The starting design is an 80-residue minibinder whose three helices lie against a response regulator from Runella. All effects on binding described here, like the structures behind them, are computational predictions rather than measurements.

Target sequence: MKNEKVNIFYIDDDADDRMLFEEALAEVDKSIALTALEDADELLYILDNPPPVPYLIFVDLNMPRKNGYQLLKEIKSNQSFRRFPVLILTTSAEEEAIENARLLGANAFITKPSNFASLKAILNKCLKLDWNIASPHGFVIGAN

Starting design: MRIRSRRELEELIRLRVIIRAEFLLALKQLRRDRREGRNANESERRLARYFRIFQELKRILKRRFGRRDIREARRRFARQ

Co-folded model of the target and the binder:
């Protein structure tokens, strides 16, 4: 039997945010593989050419060329990709951003937390939730 | 972009690099303290401080400068 690794995808054009996410994820569970990308089209290529296959996809909204809303829409409108849970992780906390993400089919909305401990707590919570259940949690996931 | 604005941008990028390094050092110390069973409260406080400063610098950069200018300045700094 193969011991399959859990793969987390994170798309954010900010290298510092990718570094922070990677460090936090490593503290939560070092066995989890991370695919951190800066470009939405690179993600779509990988999804169309597995492996790796994502367990969860974290998407920042504020990206150049193809933003997180456009990426979210493309994932959720594709019959093969829409099964992947997509969690928005972004600096925005405005109701319009949250509602737009919900309408486009995001599985959760997370405002980037103000401290590292909160980032780890959010990642740990997301990894423990059952994403196969419709709305087992509130749409907005916060540190507190 | 004017020379004064370019200089200000480069100074903020330089500061952000320093704070990134301090954050990583604080994280390394926190991991060591936990592995060795020592009290980690000071390491956690330092980590929280640098994380907050790091995020504020990102916010200031994005508010004051265009994305292209920030990216170019980061590439120039990285080549040093």
């Amino acid at each position: 039997m193969k011991n399959e690794k859990v793969n987390i995808f994170y798309i954010d054009d900010d290298a510092d945010d990718r570094m922070l996410f990677e460090e936090a994820l490593a503290e939560v569970d070092k066995s989890i593989a991370l695919t951190a990308l800066e470009d939405a089209d690179e993600l779509l290529y990988i999804l169309d050419n597995p492996p790796p296959v994502p367990y969860l996809i974290f998407v920042d909204l504020n990206m150049p060329r193809k933003n997180g809303y456009q990426l979210l829409k493309e994932i959720k409108s594709n019959q093969s990709f829409r099964r992947f849970p997509v969690l928005i992780l972004t600096t925005s906390a405005e109701e319009e951003a949250i509602e737009n993400a919900r309408l486009l089919g995001a599985n959760a909305f997370i405002t980037k937390p103000s401290n590292f401990a909160s980032l780890k707590a959010i990642l740990n919570k997301c990894l423990k939730l059952d994403w196969n259940i419709a709305s087992p949690h509130g749409f907005v996931i916060g540190a507190n | 972009m004017r020379i004064r604005s370019r200089r200000e941008l480069e100074e903020l990028i330089r500061l952000r690099v320093i704070i990134r390094a301090e954050f990583l050092l604080a994280l390394k110390q926190l991991r060591r303290d936990r592995r060795e069973g020592r009290n980690a409260n000071e390491s956690e406080r330092r980590l929280a401080r640098y994380f907050r400063i790091f995020q504020e610098l990102k916010r200031i950069l994005k508010r004051r400068f265009g994305r292209r200018d920030i990216r170019e300045a980061r590439r120039r700094f990285a080549r040093q």

Binder residues F23, L27, L47, F51 and F54 form a nonpolar patch over the target's M19, L20 and F116. Around it, binder R16, R20, K58, R67, R71 and R74 pair with the target's aspartates (D13, D14, D16 and D17), while binder R31 and R34 reach its glutamates (E23 and E27). This design is the initial baseline, and each mutant is compared with the baseline of the moment.

The predicted outcome of R to K at position 31 with K to Y at position 58 is a large loss of target engagement. In the baseline, binder R31 forms salt bridges with target E23 and E27, and binder K58 with target D14 and D17. The mutant cannot be placed reliably, so its contacts are unknown. Tyrosine removes a charge and lysine shortens another's reach, and either could be responsible.

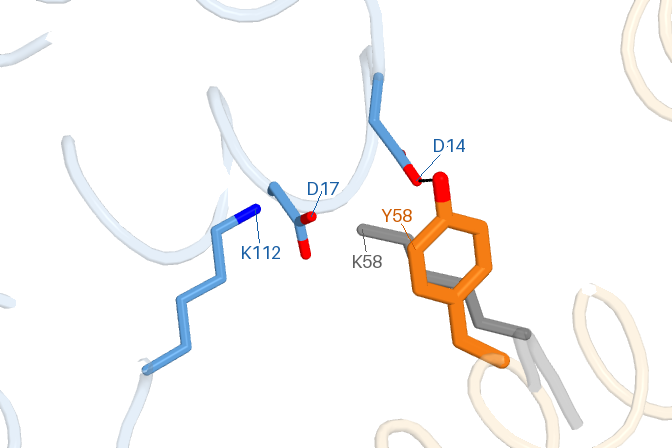
K to Y at binder position 58 beside target D14, D17 and K112, with the old side chain gray, the new one orange and target residues blue. These views use one predicted model apiece and draw its polar contacts as dashes; only those that persist from model to model count as bonds in the text.

Should A to E at position 48 and F to Y at position 54 be made, recognition of the target is expected to improve. Binder A48 has no lasting contact, whereas E48 rests against target N115 and F116 and hydrogen bonds to the backbone of F116 and A117. Backbone amides near the start of a helix are natural partners for a carboxylate. Binder Y54 gives up target M19 but keeps D16 and L20 and adds a hydrogen bond to D17. Either mutation may contribute, and both enter the baseline.

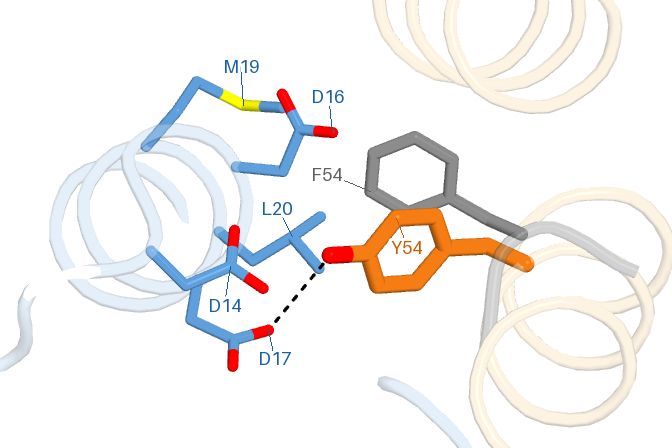
F to Y at binder position 54, with target D14, D16, D17, M19 and L20.

For binding to the target, L to K at position 27 with R to H at position 75 is predicted to be harmful. Binder L27 touches target E23; K27 extends to F116 and forms salt bridges with E23 and E27. However, binder R31 and R34 lose their own bridges to these glutamates, suggesting that the lysine merely competes with its neighbors. Binder position 75 has no steady partner in either form.

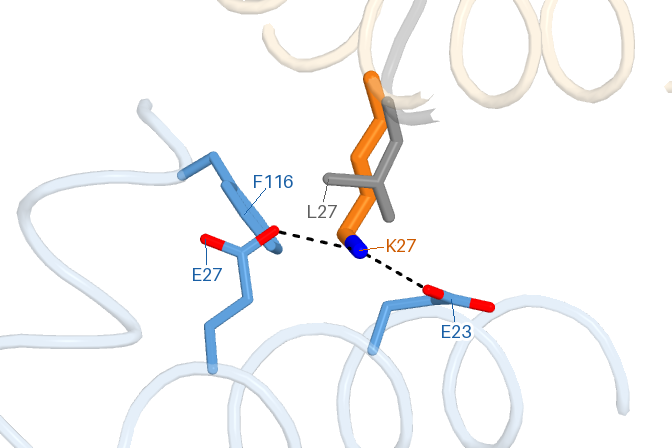
L to K at binder position 27, with target E23, E27 and F116.

Grafting R to Q at position 31 and R to L at position 34 onto the baseline loosens its modelled grip. Binder Q31 hydrogen bonds to target E27 but cannot replace the salt bridges to E23 and E27. Binder L34 loses contact altogether. Leaving these glutamates without countercharges probably costs more than is saved by removing the arginine near target K120.

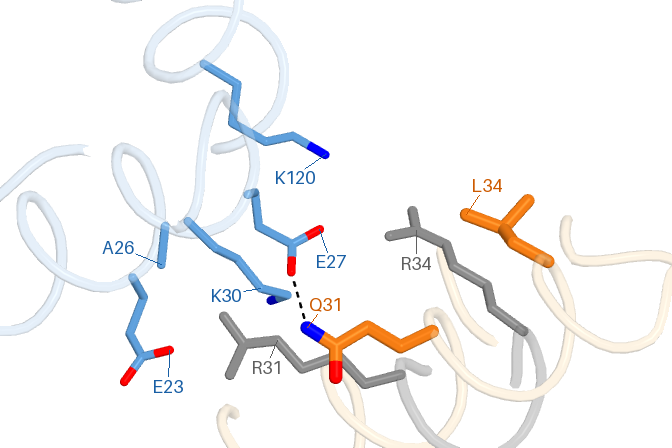
R to Q at binder position 31 and R to L at position 34, with target E23, A26, E27, K30 and K120.

With F to M at position 23 and R to H at position 74, the computed outcome is a loss of engagement. Binder F23 lies against target L20 and F116, while the flexible methionine reaches only L20. Binder H74 lacks the arginine's salt bridge to target D14, and binder R31 also loses its bridge to target E27. Poorer nonpolar packing and weaker charge pairing are both plausible causes.

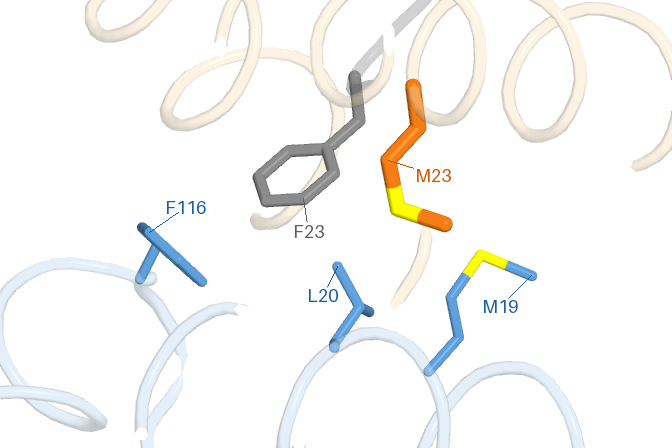
F to M at binder position 23, with target M19, L20 and F116.

If F to R at position 51 and Q to D at position 55 are introduced, predicted recognition deteriorates sharply. Binder F51 normally sits among target L20, S114, N115 and F116, while binder Q55 only grazes target L20 and P113. No dependable complex emerges for the mutant. Placing two charges at this largely uncharged surface may be too costly.

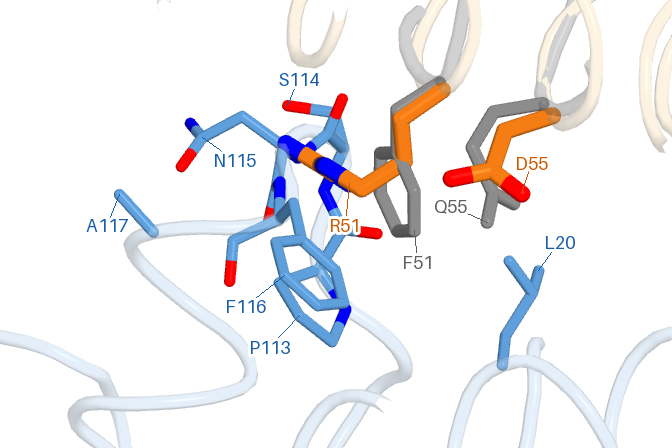
F to R at binder position 51 and Q to D at position 55, laid onto the earlier design's pose, with target L20 and P113 to A117.

For predicted binding, R to E at position 16 with R to Q at position 67 is detrimental. Binder R16 pairs with target D14 and D16, whereas E16 puts a negative charge beside D16, likely turning attraction into repulsion. Binder Q67 loses only a marginal contact with target N62 and M63, so the charge reversal is the more probable cause.

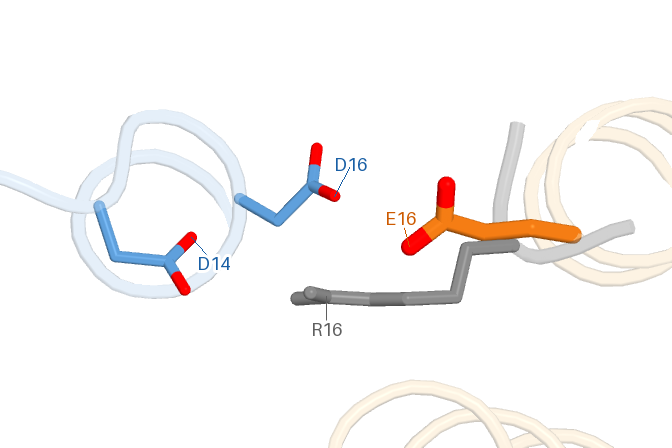
R to E at binder position 16, with target D14 and D16.

Adding Q to H at position 55 and R to S at position 71 to the baseline tightens its predicted grip. Binder H55 settles against target S114, where glutamine only skimmed nearby L20 and P113. Binder S71 gives up the arginine's contact with target P64. The ring may fit the target's loop better, although the two effects are not separated. Both mutations are carried forward.

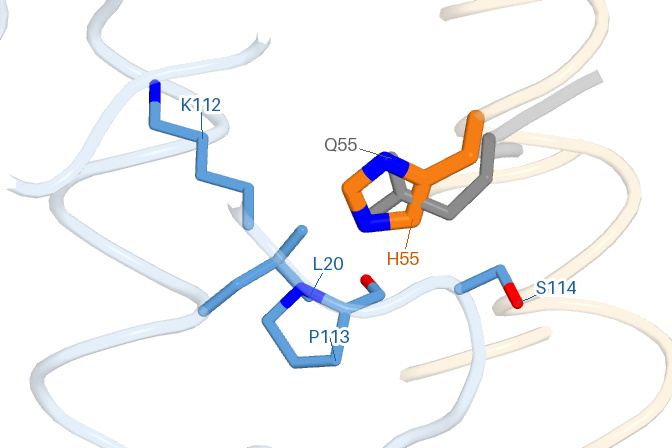
Q to H at binder position 55, with target L20, K112, P113 and S114.

The modelled outcome of R to K at position 20 with R to V at position 59 is an improvement in engagement. Binder K20 reproduces the arginine's salt bridge to target D16 and its contact with M19, and neither residue at binder position 59 steadily touches the target. The contacts do not explain the gain. This mutant becomes the baseline.

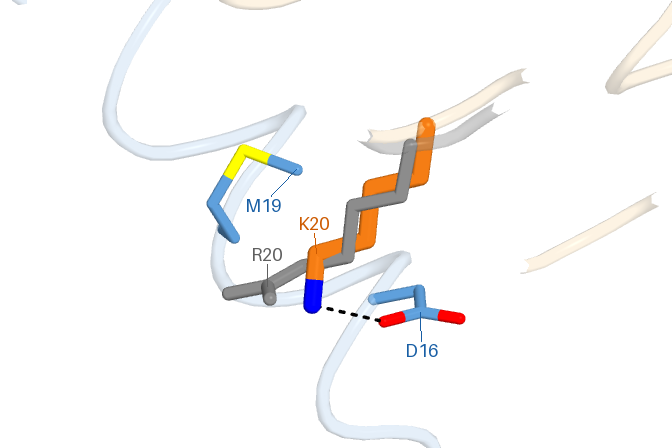
R to K at binder position 20, with target D16 and M19.

Should R to G at position 31 and F to M at position 51 be made, recognition is expected to deteriorate greatly. The mutant has no trustworthy placement on the target. Glycine cannot bridge target E23 and E27 and tends to destabilize helices, while methionine removes the ring that meets target L20, F116 and L119. Either change could underlie the loss.

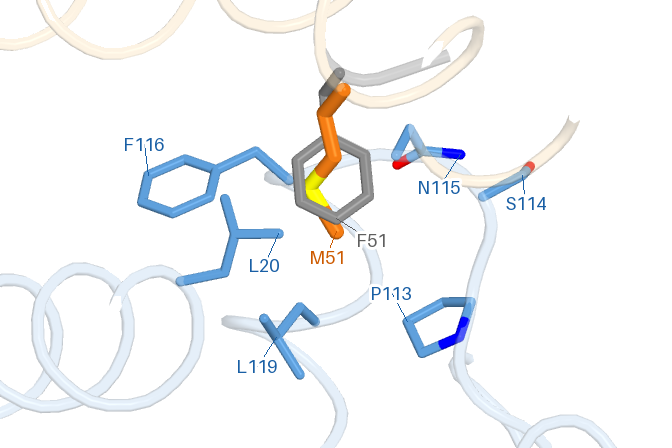
F to M at binder position 51, with target L20, P113 to F116 and L119.

For binding to the target, L to W at position 27 with E to R at position 48 is predicted to be very harmful. Here too the binding mode is unresolved. Tryptophan may crowd the space that leucine occupies beside target E23, and arginine is poorly suited to the target backbone at F116 and A117, where binder E48 accepts hydrogen bonds.

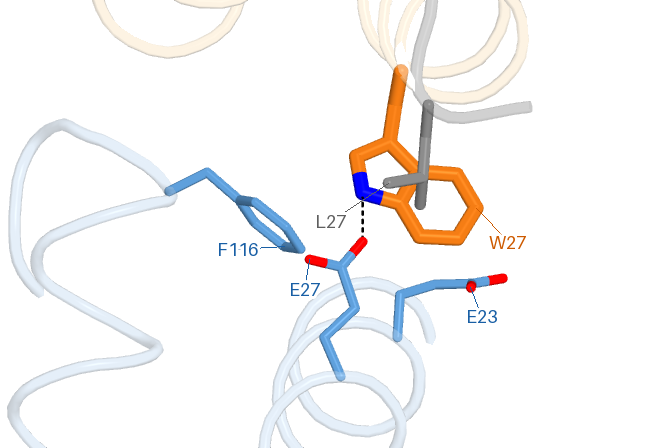
L to W at binder position 27, with target E23, E27 and F116.

Grafting R to K at position 16 and K to D at position 62 onto the baseline improves its computed grip. Binder K16 retains the salt bridges to target D14 and D16. At binder position 62, a hydrogen bond to target S92 gives way to one with T91. Binder R67 and R74 gain bridges to target D13, though R74 releases D16, and binder K58 now touches target T91. The benefit may come from this wider rearrangement, and both mutations are kept.

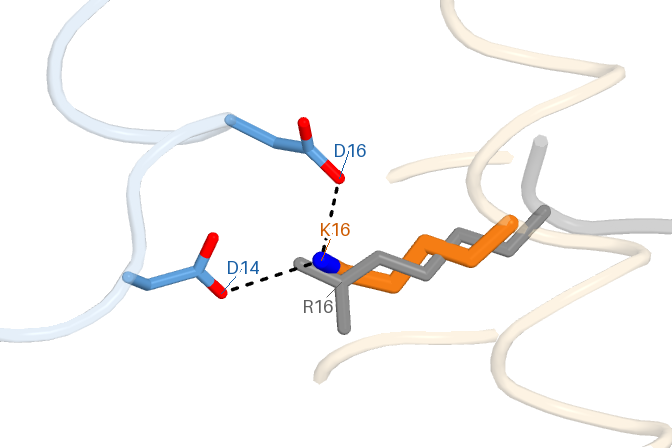
R to K at binder position 16, with target D14 and D16.

The predicted outcome of F to R at position 51 with S to E at position 71 is weaker engagement. Binder R51 keeps most of the ring's contacts and hydrogen bonds to the backbone of target P113, but loses L119. Binder E71 exchanges a hydrogen bond with target D13 for a salt bridge with R65. Meanwhile, binder H55 loses its hold on target K112 and P113, and binder D62 on target T91. The new polar contacts apparently fail to offset these losses and the cost of burying a charge.

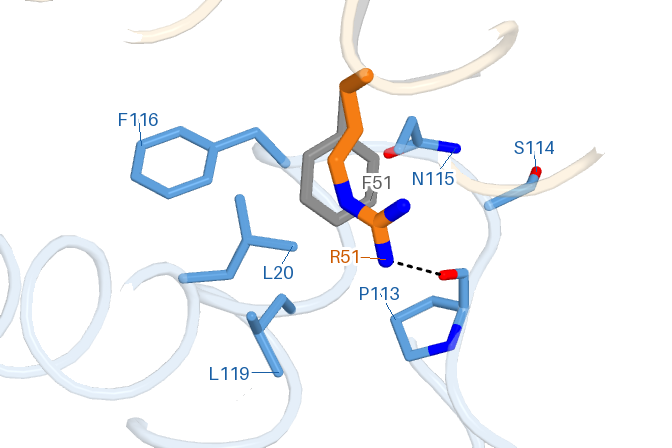
F to R at binder position 51, with target L20, P113 to F116 and L119.

If R to K at position 67 and R to Q at position 74 are made, modelled recognition continues essentially unaltered. Binder K67 stays against target N62 but drops the salt bridge to D13, and binder Q74 only brushes target D14, where arginine bridged D13 and D14. These ion pairs from the third helix thus seem dispensable. The baseline stays as it is.

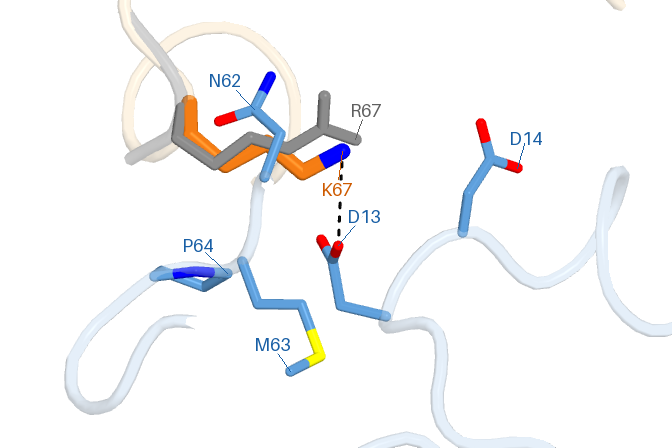
R to K at binder position 67, with target D13, D14, N62, M63 and P64.

For predicted binding, E to M at position 48 with D to H at position 62 is of little consequence. Binder M48 loses the glutamate's contacts, including the backbone hydrogen bonds to target F116 and A117. Binder H62 trades a hydrogen bond to target T91 for packing against N62 and T91, and binder L27 gains target F116. Gains and losses may cancel, but E48 is evidently not essential. The mutant is not adopted.

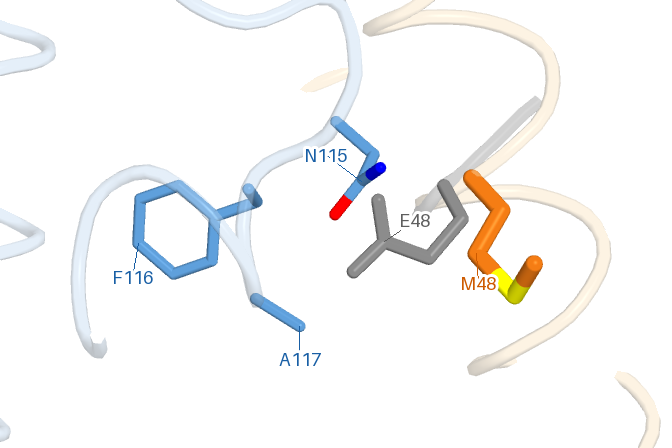
E to M at binder position 48, with target N115, F116 and A117.

Placing R to K at both positions 67 and 74 on the baseline leaves its expected grip about the same. Binder K67 preserves the salt bridge to target D13 and the backbone hydrogen bond to N62, while binder K74 bridges only target D14. This fits the apparent tolerance of both positions, and the baseline is retained.

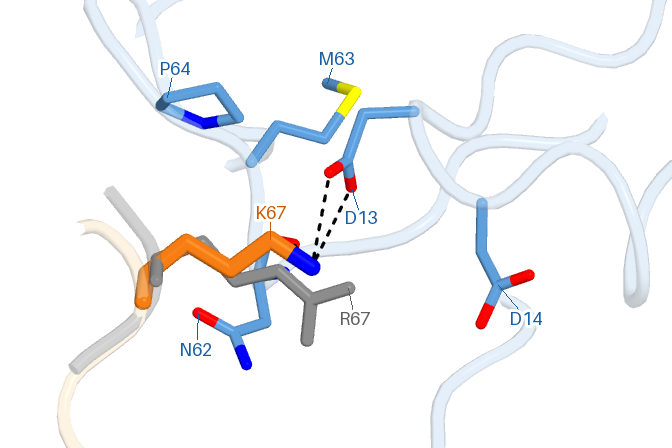
R to K at binder position 67, with target D13, D14, N62, M63 and P64.

The computed outcome of F to W at position 51 with R to P at position 67 is improved engagement. Binder W51 keeps the phenylalanine's contacts, and its indole adds a hydrogen bond to the backbone of target P113. Binder P67 gives up the bridge to target D13 and the hydrogen bond to N62 but nestles against N62, M63 and P64, perhaps also stiffening the start of the third helix. Binder K20 and L24 shift from target M19 to L20, and binder V59 reaches target T91. Both mutations join the baseline.

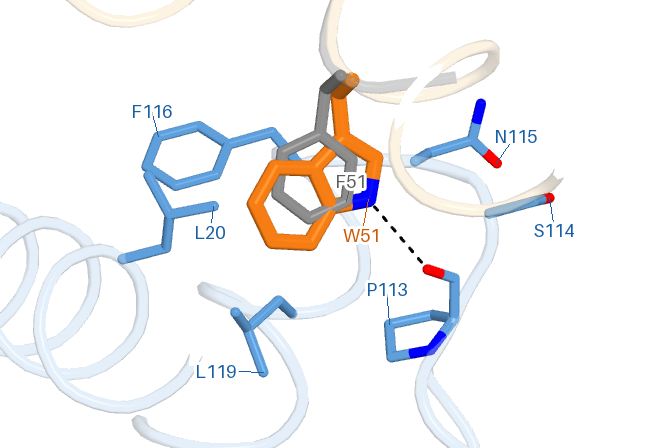
F to W at binder position 51, with target L20, P113 to F116 and L119.

Should W to F at position 51 and R to K at position 52 be made, recognition is predicted to remain much the same. Binder F51 loses target L20 and the hydrogen bond to P113 but keeps S114, N115, F116 and L119. Binder position 52 only grazes target S114 either way. The indole's extra contacts appear to add little, and the baseline stands.

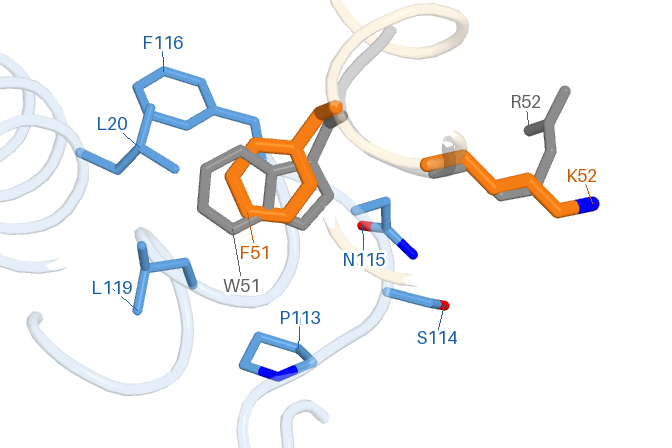
W to F at binder position 51 and R to K at position 52, with target L20, P113 to F116 and L119.

For modelled binding, R to E at position 34 with W to F at position 51 is roughly neutral. Binder E34 has no stable contact, losing both the salt bridge to target E27 and the unfavorable proximity to K120, which may balance. Binder F51 behaves as before, hinting that the earlier gain owes more to P67 than to W51, although no mutant isolates either. The baseline is unchanged.

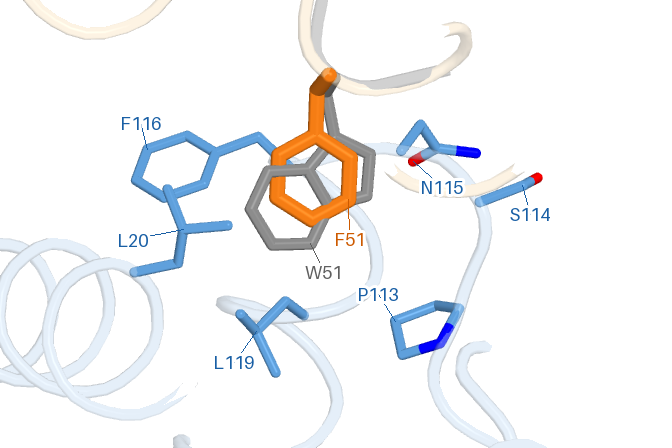
W to F at binder position 51, with target L20, P113 to F116 and L119.

The best design is therefore the baseline carrying K16, K20, E48, W51, Y54, H55, V59, D62, P67 and S71. It is predicted to bind far better than the starting design, with a confidently modelled interface.

Final design: MRIRSRRELEELIRLKVIIKAEFLLALKQLRRDRREGRNANESERRLERYWRIYHELKVILDRRFGPRDISEARRRFARQ

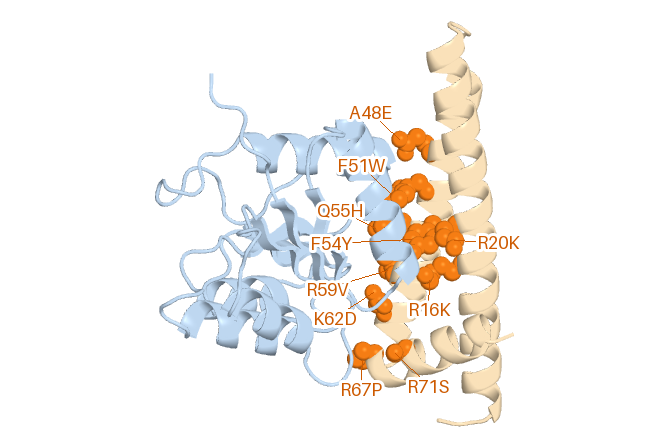
The final complex, with the target pale blue, the binder pale orange and side chains that differ from the start as orange spheres.

The predictions favor an aromatic core over target L20 and F116, with phenylalanine at binder position 23, phenylalanine or tryptophan at 51, and tyrosine at 54, where it also reaches target D17. Around this core they favor positive charges facing the target's acids: lysines at binder positions 16, 20 and 58 for D14, D16 and D17, and arginine at 31 for E23 and E27. Histidine at binder position 55 and proline at 67 appear to suit the target's loops. Glutamate at 48 complements the target backbone but is replaceable, and positions 34 and 74 tolerate some change. Because the mutations come in pairs, these individual preferences remain inferences. The predictions argue against an acid at binder position 16, lysine or tryptophan in place of leucine at 27, arginine at 48, loss of the arginine at 31, and nonaromatic residues at 23 or 51.